# Fitting a nanobody to PhnB

An arginine stood among the nonpolar side chains of our site on the bacterial protein PhnB, offering a positive charge beside a valine, a proline and aromatic rings. Nearby, a helix presented another greasy surface and ran into the chain's tail.

The target sequence: MTDPHAYRSAVTPLLVVPDTDAALRFYAEALGAEELFRLTMPDGAVVHAQMLVHGALVMLADENRDHGNLAPTSLGGAPVLMQLTVPDVDAVVARAKASGAEELVPVGDRFYGERAGRIQDPFGHVWIVATVTEKLSTQEMQNRMDEMIAAVAAGDT

The starting nanobody: QVQLVEYGGGSVQAGGYLRLSCVASGSTISKLDVGWYRQAPGKERELVASIFTDGSTRYADSVKGRFTISRDNAKNTVYLQMNSLKPEDTAVYYCAATLDALLPFAYWGQGTQVTVSS

Structure prediction before any mutation:
Amino acid sequence: MTDPHAYRSAVTPLLVVPDTDAALRFYAEALGAEELFRLTMPDGAVVHAQMLVHGALVMLADENRDHGNLAPTSLGGAPVLMQLTVPDVDAVVARAKASGAEELVPVGDRFYGERAGRIQDPFGHVWIVATVTEKLSTQEMQNRMDEMIAAVAAGDT
Amino acid sequence: QVQLVEYGGGSVQAGGYLRLSCVASGSTISKLDVGWYRQAPGKERELVASIFTDGSTRYADSVKGRFTISRDNAKNTVYLQMNSLKPEDTAVYYCAATLDALLPFAYWGQGTQVTVSS
Repeated sequence: MTDPHAYRSAVTPLLVVPDTDAALRFYAEALGAEELFRLTMPDGAVVHAQMLVHGALVMLADENRDHGNLAPTSLGGAPVLMQLTVPDVDAVVARAKASGAEELVPVGDRFYGERAGRIQDPFGHVWIVATVTEKLSTQEMQNRMDEMIAAVAAGDT
Repeated sequence: QVQLVEYGGGSVQAGGYLRLSCVASGSTISKLDVGWYRQAPGKERELVASIFTDGSTRYADSVKGRFTISRDNAKNTVYLQMNSLKPEDTAVYYCAATLDALLPFAYWGQGTQVTVSS
């Protein structure tokens, strides 16, 4: 018996999707998500669900246009991007792509000390998937960005 | 100072083709992730195609199979080959580049008009 309150943080995302049941199946296959529970109406419609994605609590619900709760596919864009920090970004992205996610930005080493890429799921939610490779201070990140800008401006290799 | 200049826009009949060029100066284009965007009147700017520093490419669904993005490092240029053009492709096309694809585009060209008549 899983206690969903054991995983709740001060802020917990609720992802709006067209079909919560389909989304639970996709996230289980694509991201290894573990369903904690779902609530259903007597007709079987799933009205709320919660899952763990790499140990983080994520909630799901269907669209509700009367309340302005729309999936990114209905909005034509994603107003919030989800950062998913994992031990092995290459494996996670490969699995997600095999399950139908689209790679928007290929996985690569980033100046701010992460190996990261960006994927979009079939519901239009965008995930920044990252593995921490270096623990950098803000100043170190800024210095690296400044050096990259200067190197690009200087031109040739 | 990084500058991007688009060339190759113009008017063409439906079913025709054009090749757009994005010529970079003040930078080495192969160190940048480069995208082609387009904006039709009254519409938001949309990403059409991307070429990343590792050579991989990505296309909007509306242009897959018709457009090809490529890079010529010797000419410091990124191309957009546009085949089987449709009136819906009419837009101003912009070249944009970024130092890291997870960051906002930092450099934008001024745009070149593509007009496809039926």

All the structures and binding outcomes here were computed, and none was measured. Residues are numbered sequentially along each chain, not by an antibody scheme. Each trial altered the incumbent, the best design up to that point, and was compared with it.

## 1. Phe52→Leu

We began with Phe52→Leu in CDR2, which was predicted to impair binding. The phenylalanine had rested against the target's Val105 and Pro106; with leucine, no reliable pose emerged. Ring-on-proline packing is often favorable, and a smaller, branched side chain may not have replaced it.

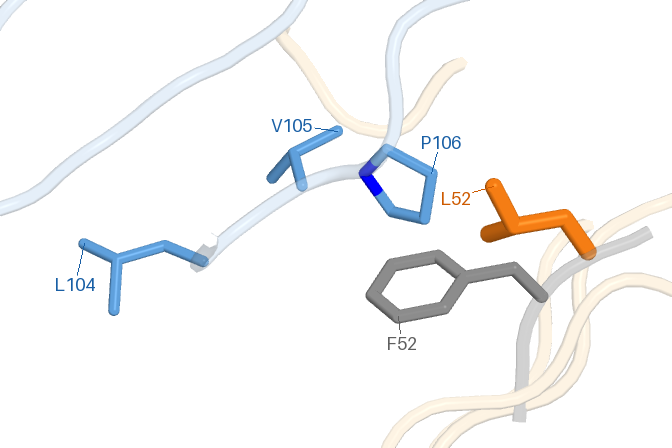
Phe52→Leu beside target Leu104, Val105 and Pro106, with the old side chain gray, the new one orange and target residues blue. The close-ups each come from a single predicted structure, whose polar contacts are dashed; the text counts only contacts that most of the models share.

## 2. Arg58→Asn

Arg58→Asn, also in CDR2, left predicted binding about the same. Arginine had formed a salt bridge with the target's Glu102 and leaned on Leu104. Asparagine instead hydrogen-bonded to the Leu104 backbone, perhaps a fair exchange. The incumbent kept its arginine.

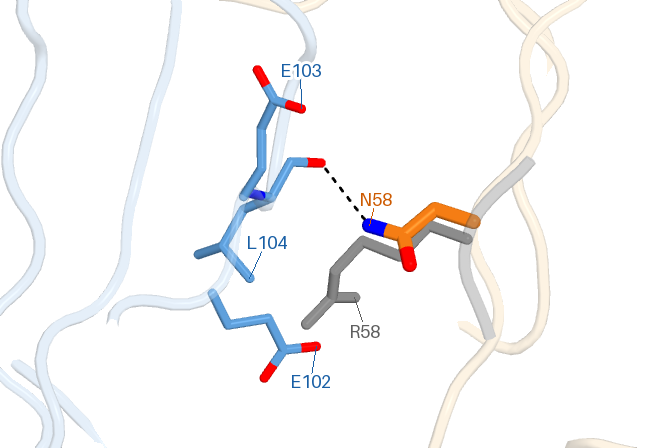
Arg58→Asn near target Glu102, Glu103 and Leu104.

## 3. Phe52→Trp

With Phe52→Trp, predicted affinity fell. The larger ring gave no dependable pose to replace phenylalanine's fit on the target's Val105 and Pro106. Being aromatic was apparently not enough.

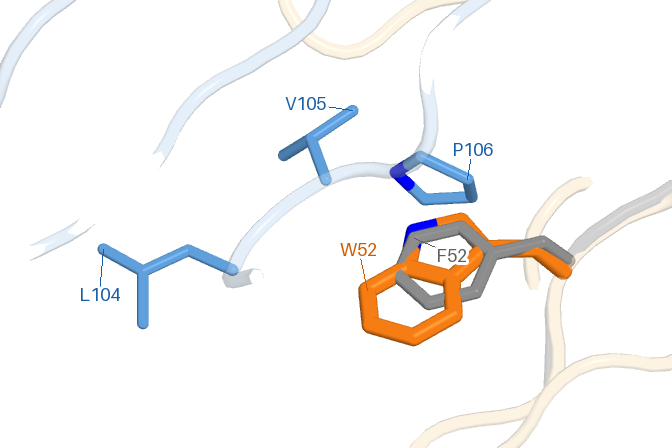
Phe52→Trp near target Leu104, Val105 and Pro106.

## 4. Phe52→Met

Phe52→Met was expected to make a weaker binder. Methionine is hydrophobic and flexible, yet it too left the complex uncertain. The target's Val105–Pro106 patch seemed to suit phenylalanine's particular size and shape, so that residue stayed.

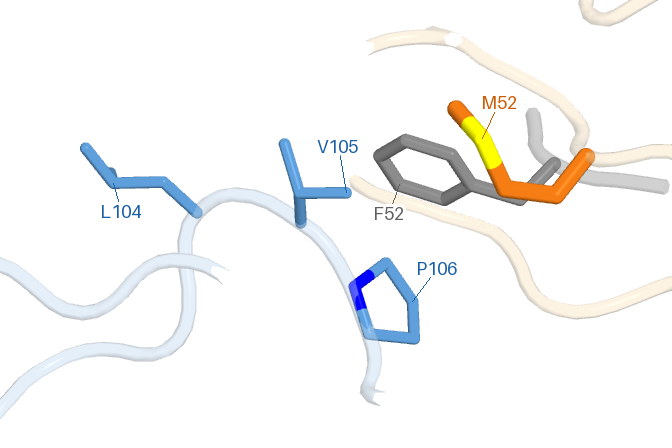
Phe52→Met near target Leu104, Val105 and Pro106.

## 5. Leu102→Met

In CDR3, Leu102→Met was predicted to improve binding. Leucine had touched the target's Val105, Arg110, Ala116 and Arg118, with a backbone hydrogen bond to Arg118. Methionine kept Val105 and Arg110 and traded the rest for Gly117 and Ile128. Its longer, unbranched chain probably reached farther across these strands. This became the incumbent.

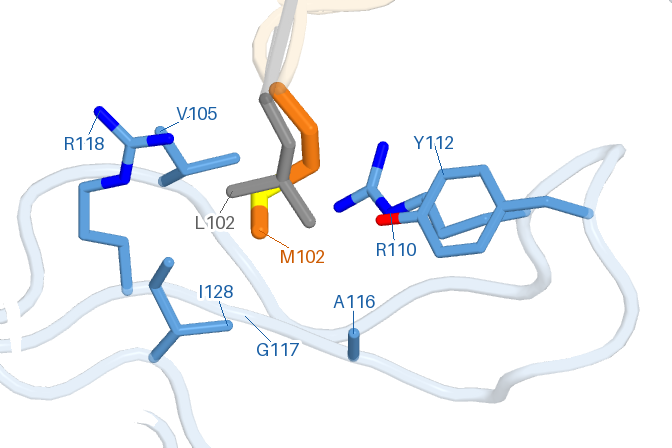
Leu102→Met among target Val105, Arg110, Tyr112, Ala116, Gly117, Arg118 and Ile128.

## 6. Arg58→Asp

Predicted binding was weaker with Arg58→Asp, which was dropped. The salt bridge gave way to a negative charge close to the target's Glu102, and contacts shifted in CDR1 and CDR3. Since neutral asparagine had been tolerated, repulsion was a likelier cause than the missing bridge.

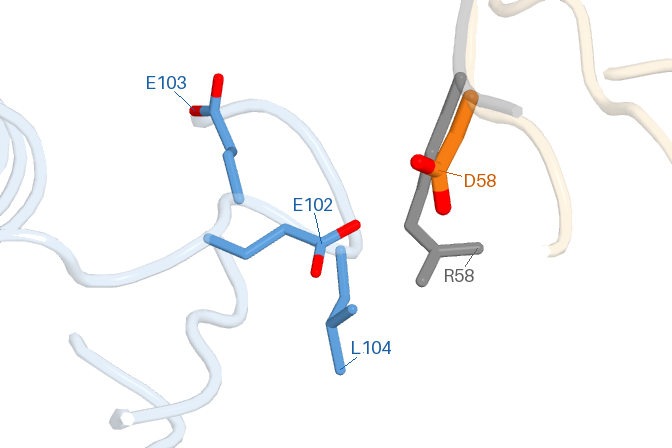
Arg58→Asp near target Glu102, Glu103 and Leu104.

## 7. Leu99→Met + Asp100→Arg

The CDR3 pair Leu99→Met + Asp100→Arg was predicted to bind far worse and was discarded. Leucine had lain on the target helix at Met148, Ile149 and Val152, while aspartate paired with Arg110. The variant had no trustworthy pose. Arginine facing arginine was a plausible culprit, but the two changes were not separated.

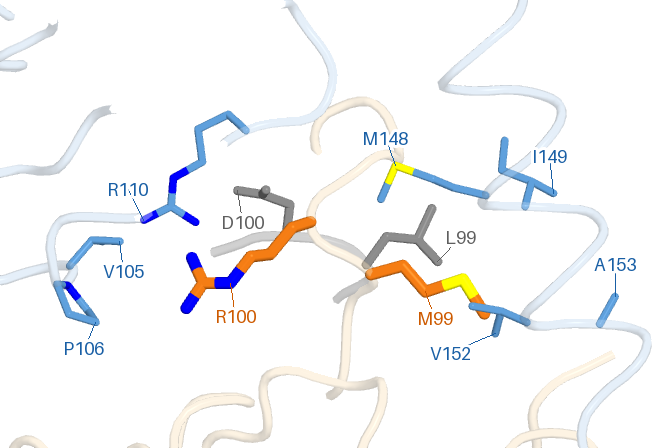
Leu99→Met + Asp100→Arg laid onto the earlier pose, with target Val105, Pro106, Arg110, Met148, Ile149, Val152 and Ala153.

## 8. Leu103→Phe

Leu103→Phe in CDR3 made little difference to predicted affinity. Leucine had contacted the target's Phe111, and the new ring reached Tyr112 as well. Touching more of this aromatic loop brought no evident benefit, and leucine remained.

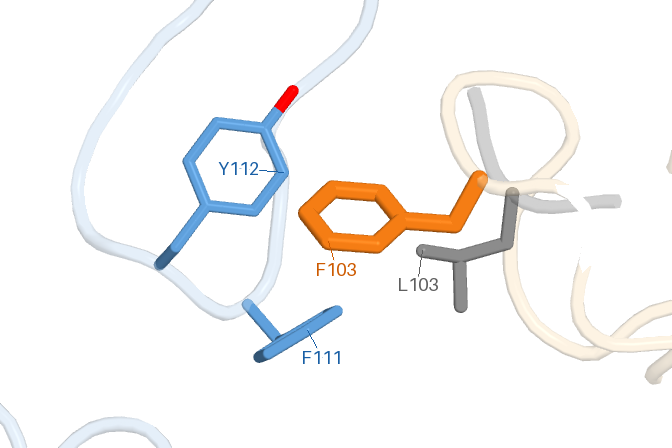
Leu103→Phe beside target Phe111 and Tyr112.

## 9. Leu32→Ile + Phe52→Lys

Predicted affinity fell sharply with Leu32→Ile + Phe52→Lys, and neither was kept. CDR1's Leu32 had rested on the target's Val152, and Phe52 on Val105 and Pro106; now the binder could not be placed with confidence. Lysine seemed ill suited to that nonpolar patch, though isoleucine may have contributed.

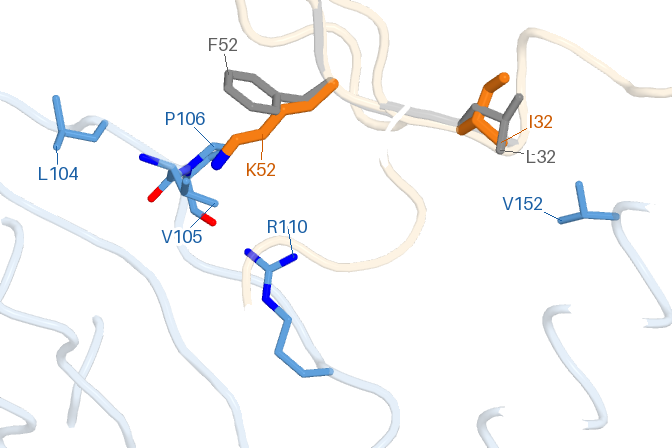
Leu32→Ile + Phe52→Lys laid onto the earlier pose, with target Leu104, Val105, Pro106, Arg110 and Val152.

## 10. Ser56→Leu

Ser56→Leu in CDR2 was expected to give a weaker binder. Serine had only grazed the target's Pro106, whereas leucine settled against it. That added contact did not explain the loss, and serine stayed.

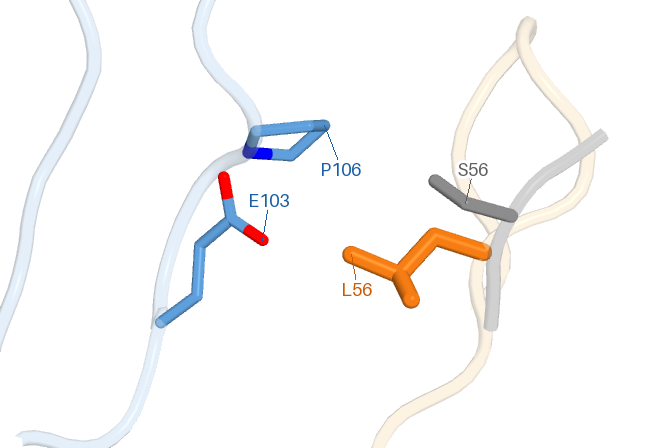
Ser56→Leu near target Glu103 and Pro106.

## 11. Gly26→Lys

For Gly26→Lys in CDR1, predicted binding was stronger. Glycine had scarcely met the target's Val152 and Ala153. The lysine's backbone hydrogen-bonded to Asp156 in the tail, while the binder's Thr28 lost its bond to that residue's backbone. No salt bridge appeared, so the gain may have come from how the loop sat. This became the incumbent.

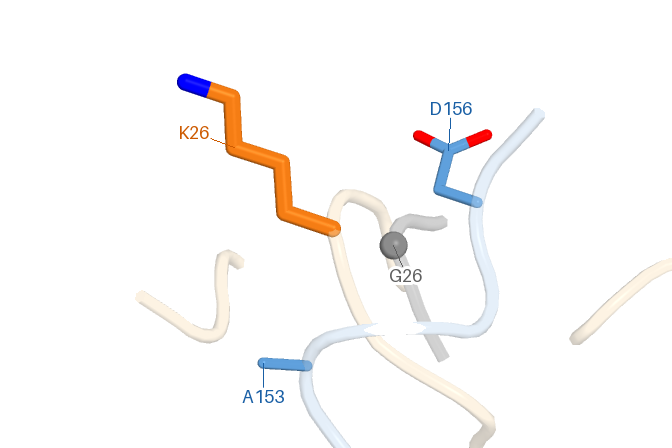
Gly26→Lys near target Ala153 and Asp156.

## 12. Asp54→Tyr + Leu99→Arg

Asp54→Tyr + Leu99→Arg was predicted to impair binding severely and was set aside. CDR2's Asp54 had just brushed the target's Pro106, while Leu99 had covered Met148, Ile149 and Val152. No convincing pose remained. A charge on that greasy helix face was probably costly, but the tyrosine could not be cleared of blame.

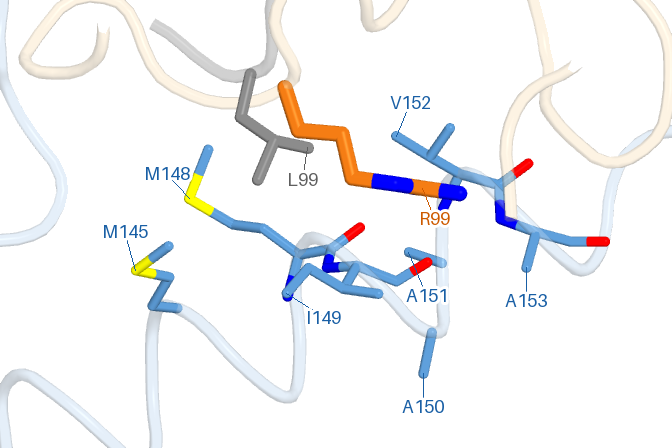
Leu99→Arg laid onto the earlier pose, with target Met145 and Met148 through Ala153.

## 13. Leu103→Met

Predicted binding held steady with Leu103→Met. Methionine met the target's Phe111 just as leucine had, suggesting again that this position accepted several hydrophobic shapes. The incumbent was unchanged.

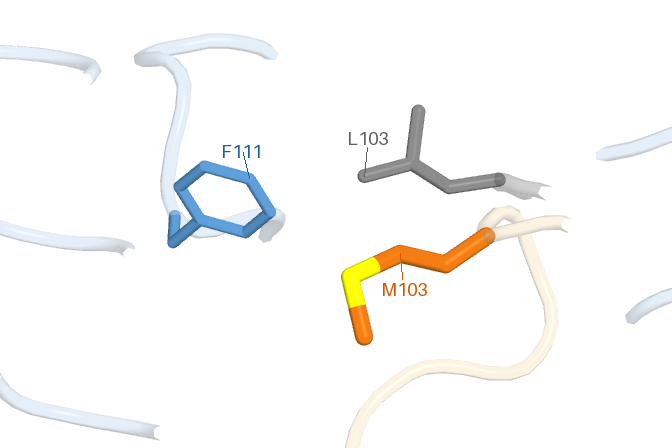
Leu103→Met beside target Phe111.

## 14. Ser27→Gln

Ser27→Gln in CDR1 was predicted to bind better. Serine had made only glancing contact with the target's Val152, Gly155 and Asp156. Glutamine lay against Asp156, their backbones hydrogen-bonded, and the binder's Thr28 came onto Val152. The longer side chain may have helped seat the loop along the tail. It joined the incumbent.

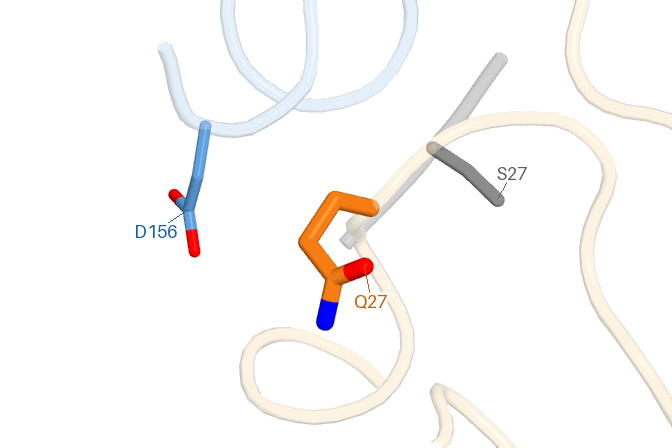
Ser27→Gln beside target Asp156, with the old binder laid onto the new pose.

## 15. Tyr107→Phe

Tyr107→Phe in CDR3 lowered predicted affinity. Either ring touched the target's Val152, but CDR1 rearranged: Gln27 lost its backbone bond to Asp156 and moved onto Val152, which Thr28 and Leu32 no longer contacted. The hydroxyl may have supported that loop indirectly, and tyrosine was retained.

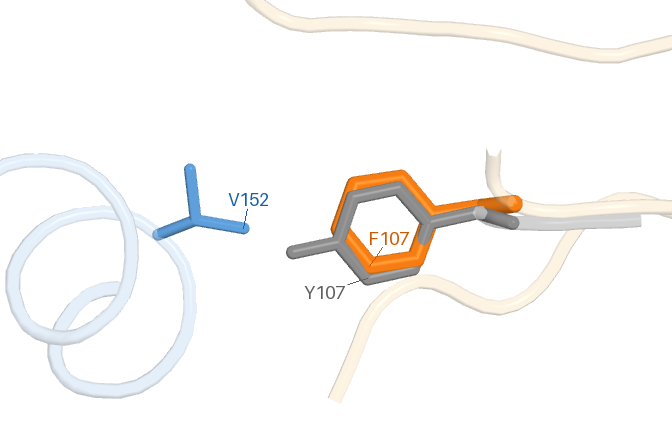
Tyr107→Phe beside target Val152.

## 16. Thr28→Val + Asp100→Glu

With Thr28→Val + Asp100→Glu, predicted affinity rose. Valine kept threonine's contact with the target's Val152, without the polar hydroxyl. Glutamate preserved the Arg110 salt bridge and, being longer, lay against Phe111 and Tyr112. The binder's Lys26 also gained a hydrogen bond to the backbone of target Ala153. Either change could have been responsible, and both entered the incumbent.

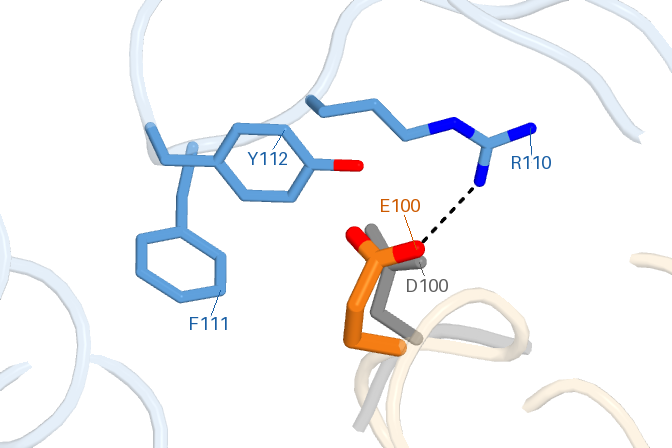
Asp100→Glu beside target Arg110, Phe111 and Tyr112.

## 17. Lys26→Asn

Lys26→Asn was expected to bind about as well as the incumbent. Like lysine, asparagine touched the target's Gly155 and hydrogen-bonded to the Ala153 backbone. It added a bond to the Val152 backbone, while the binder's Gln27 lost its bond to Asp156. Positive charge therefore seemed unnecessary here, although lysine stayed.

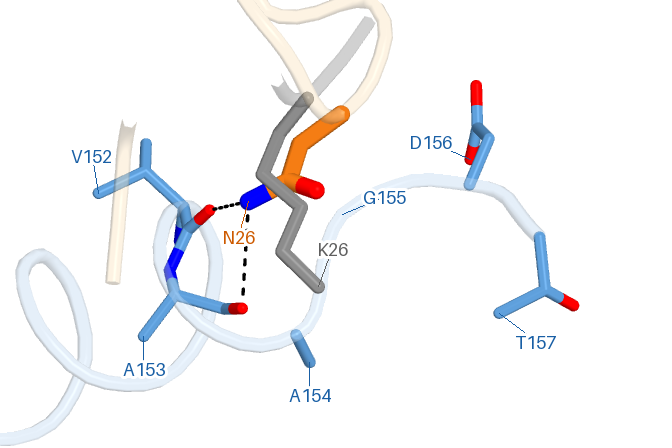
Lys26→Asn beside target Val152 through Thr157.

## The resulting design

The best design came from trial 16 and carried Gly26→Lys + Ser27→Gln + Thr28→Val + Asp100→Glu + Leu102→Met. It was predicted to bind far better than the start, although its modelled interface was only moderately certain.

Its sequence: QVQLVEYGGGSVQAGGYLRLSCVASKQVISKLDVGWYRQAPGKERELVASIFTDGSTRYADSVKGRFTISRDNAKNTVYLQMNSLKPEDTAVYYCAATLEAMLPFAYWGQGTQVTVSS

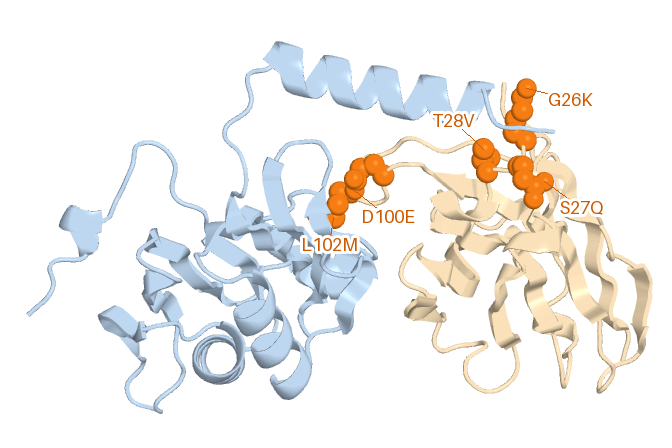
The whole final complex, with the target pale blue, the binder pale orange and side chains that differ from the start as orange spheres.

## What PhnB wanted from a binder

The predictions favored a hydrophobic core with an acidic partner for the target's Arg110. On the binder, that meant Phe52 against Val105 and Pro106, Met102 reaching from Val105 to Ile128, and Glu100 at Arg110. Leu99 covered the helix at Met148, Ile149 and Val152, though it was never varied alone. Position 103 accepted leucine, methionine or phenylalanine against Phe111.

At the helix end and tail, the models favored polar residues in CDR1: lysine or asparagine at binder position 26 and glutamine at 27, with hydrogen bonds involving the backbone. The binder's Val28 and Tyr107 were worth keeping near Val152, the valine having been tested only alongside Glu100. Binder position 58 took arginine or asparagine.

The predictions argued against replacing the binder's Phe52, putting aspartate at 58 opposite the target's Glu102, placing leucine at 56, or removing Tyr107's hydroxyl. Arginine at 99 or 100 also looked risky, on evidence from paired changes only.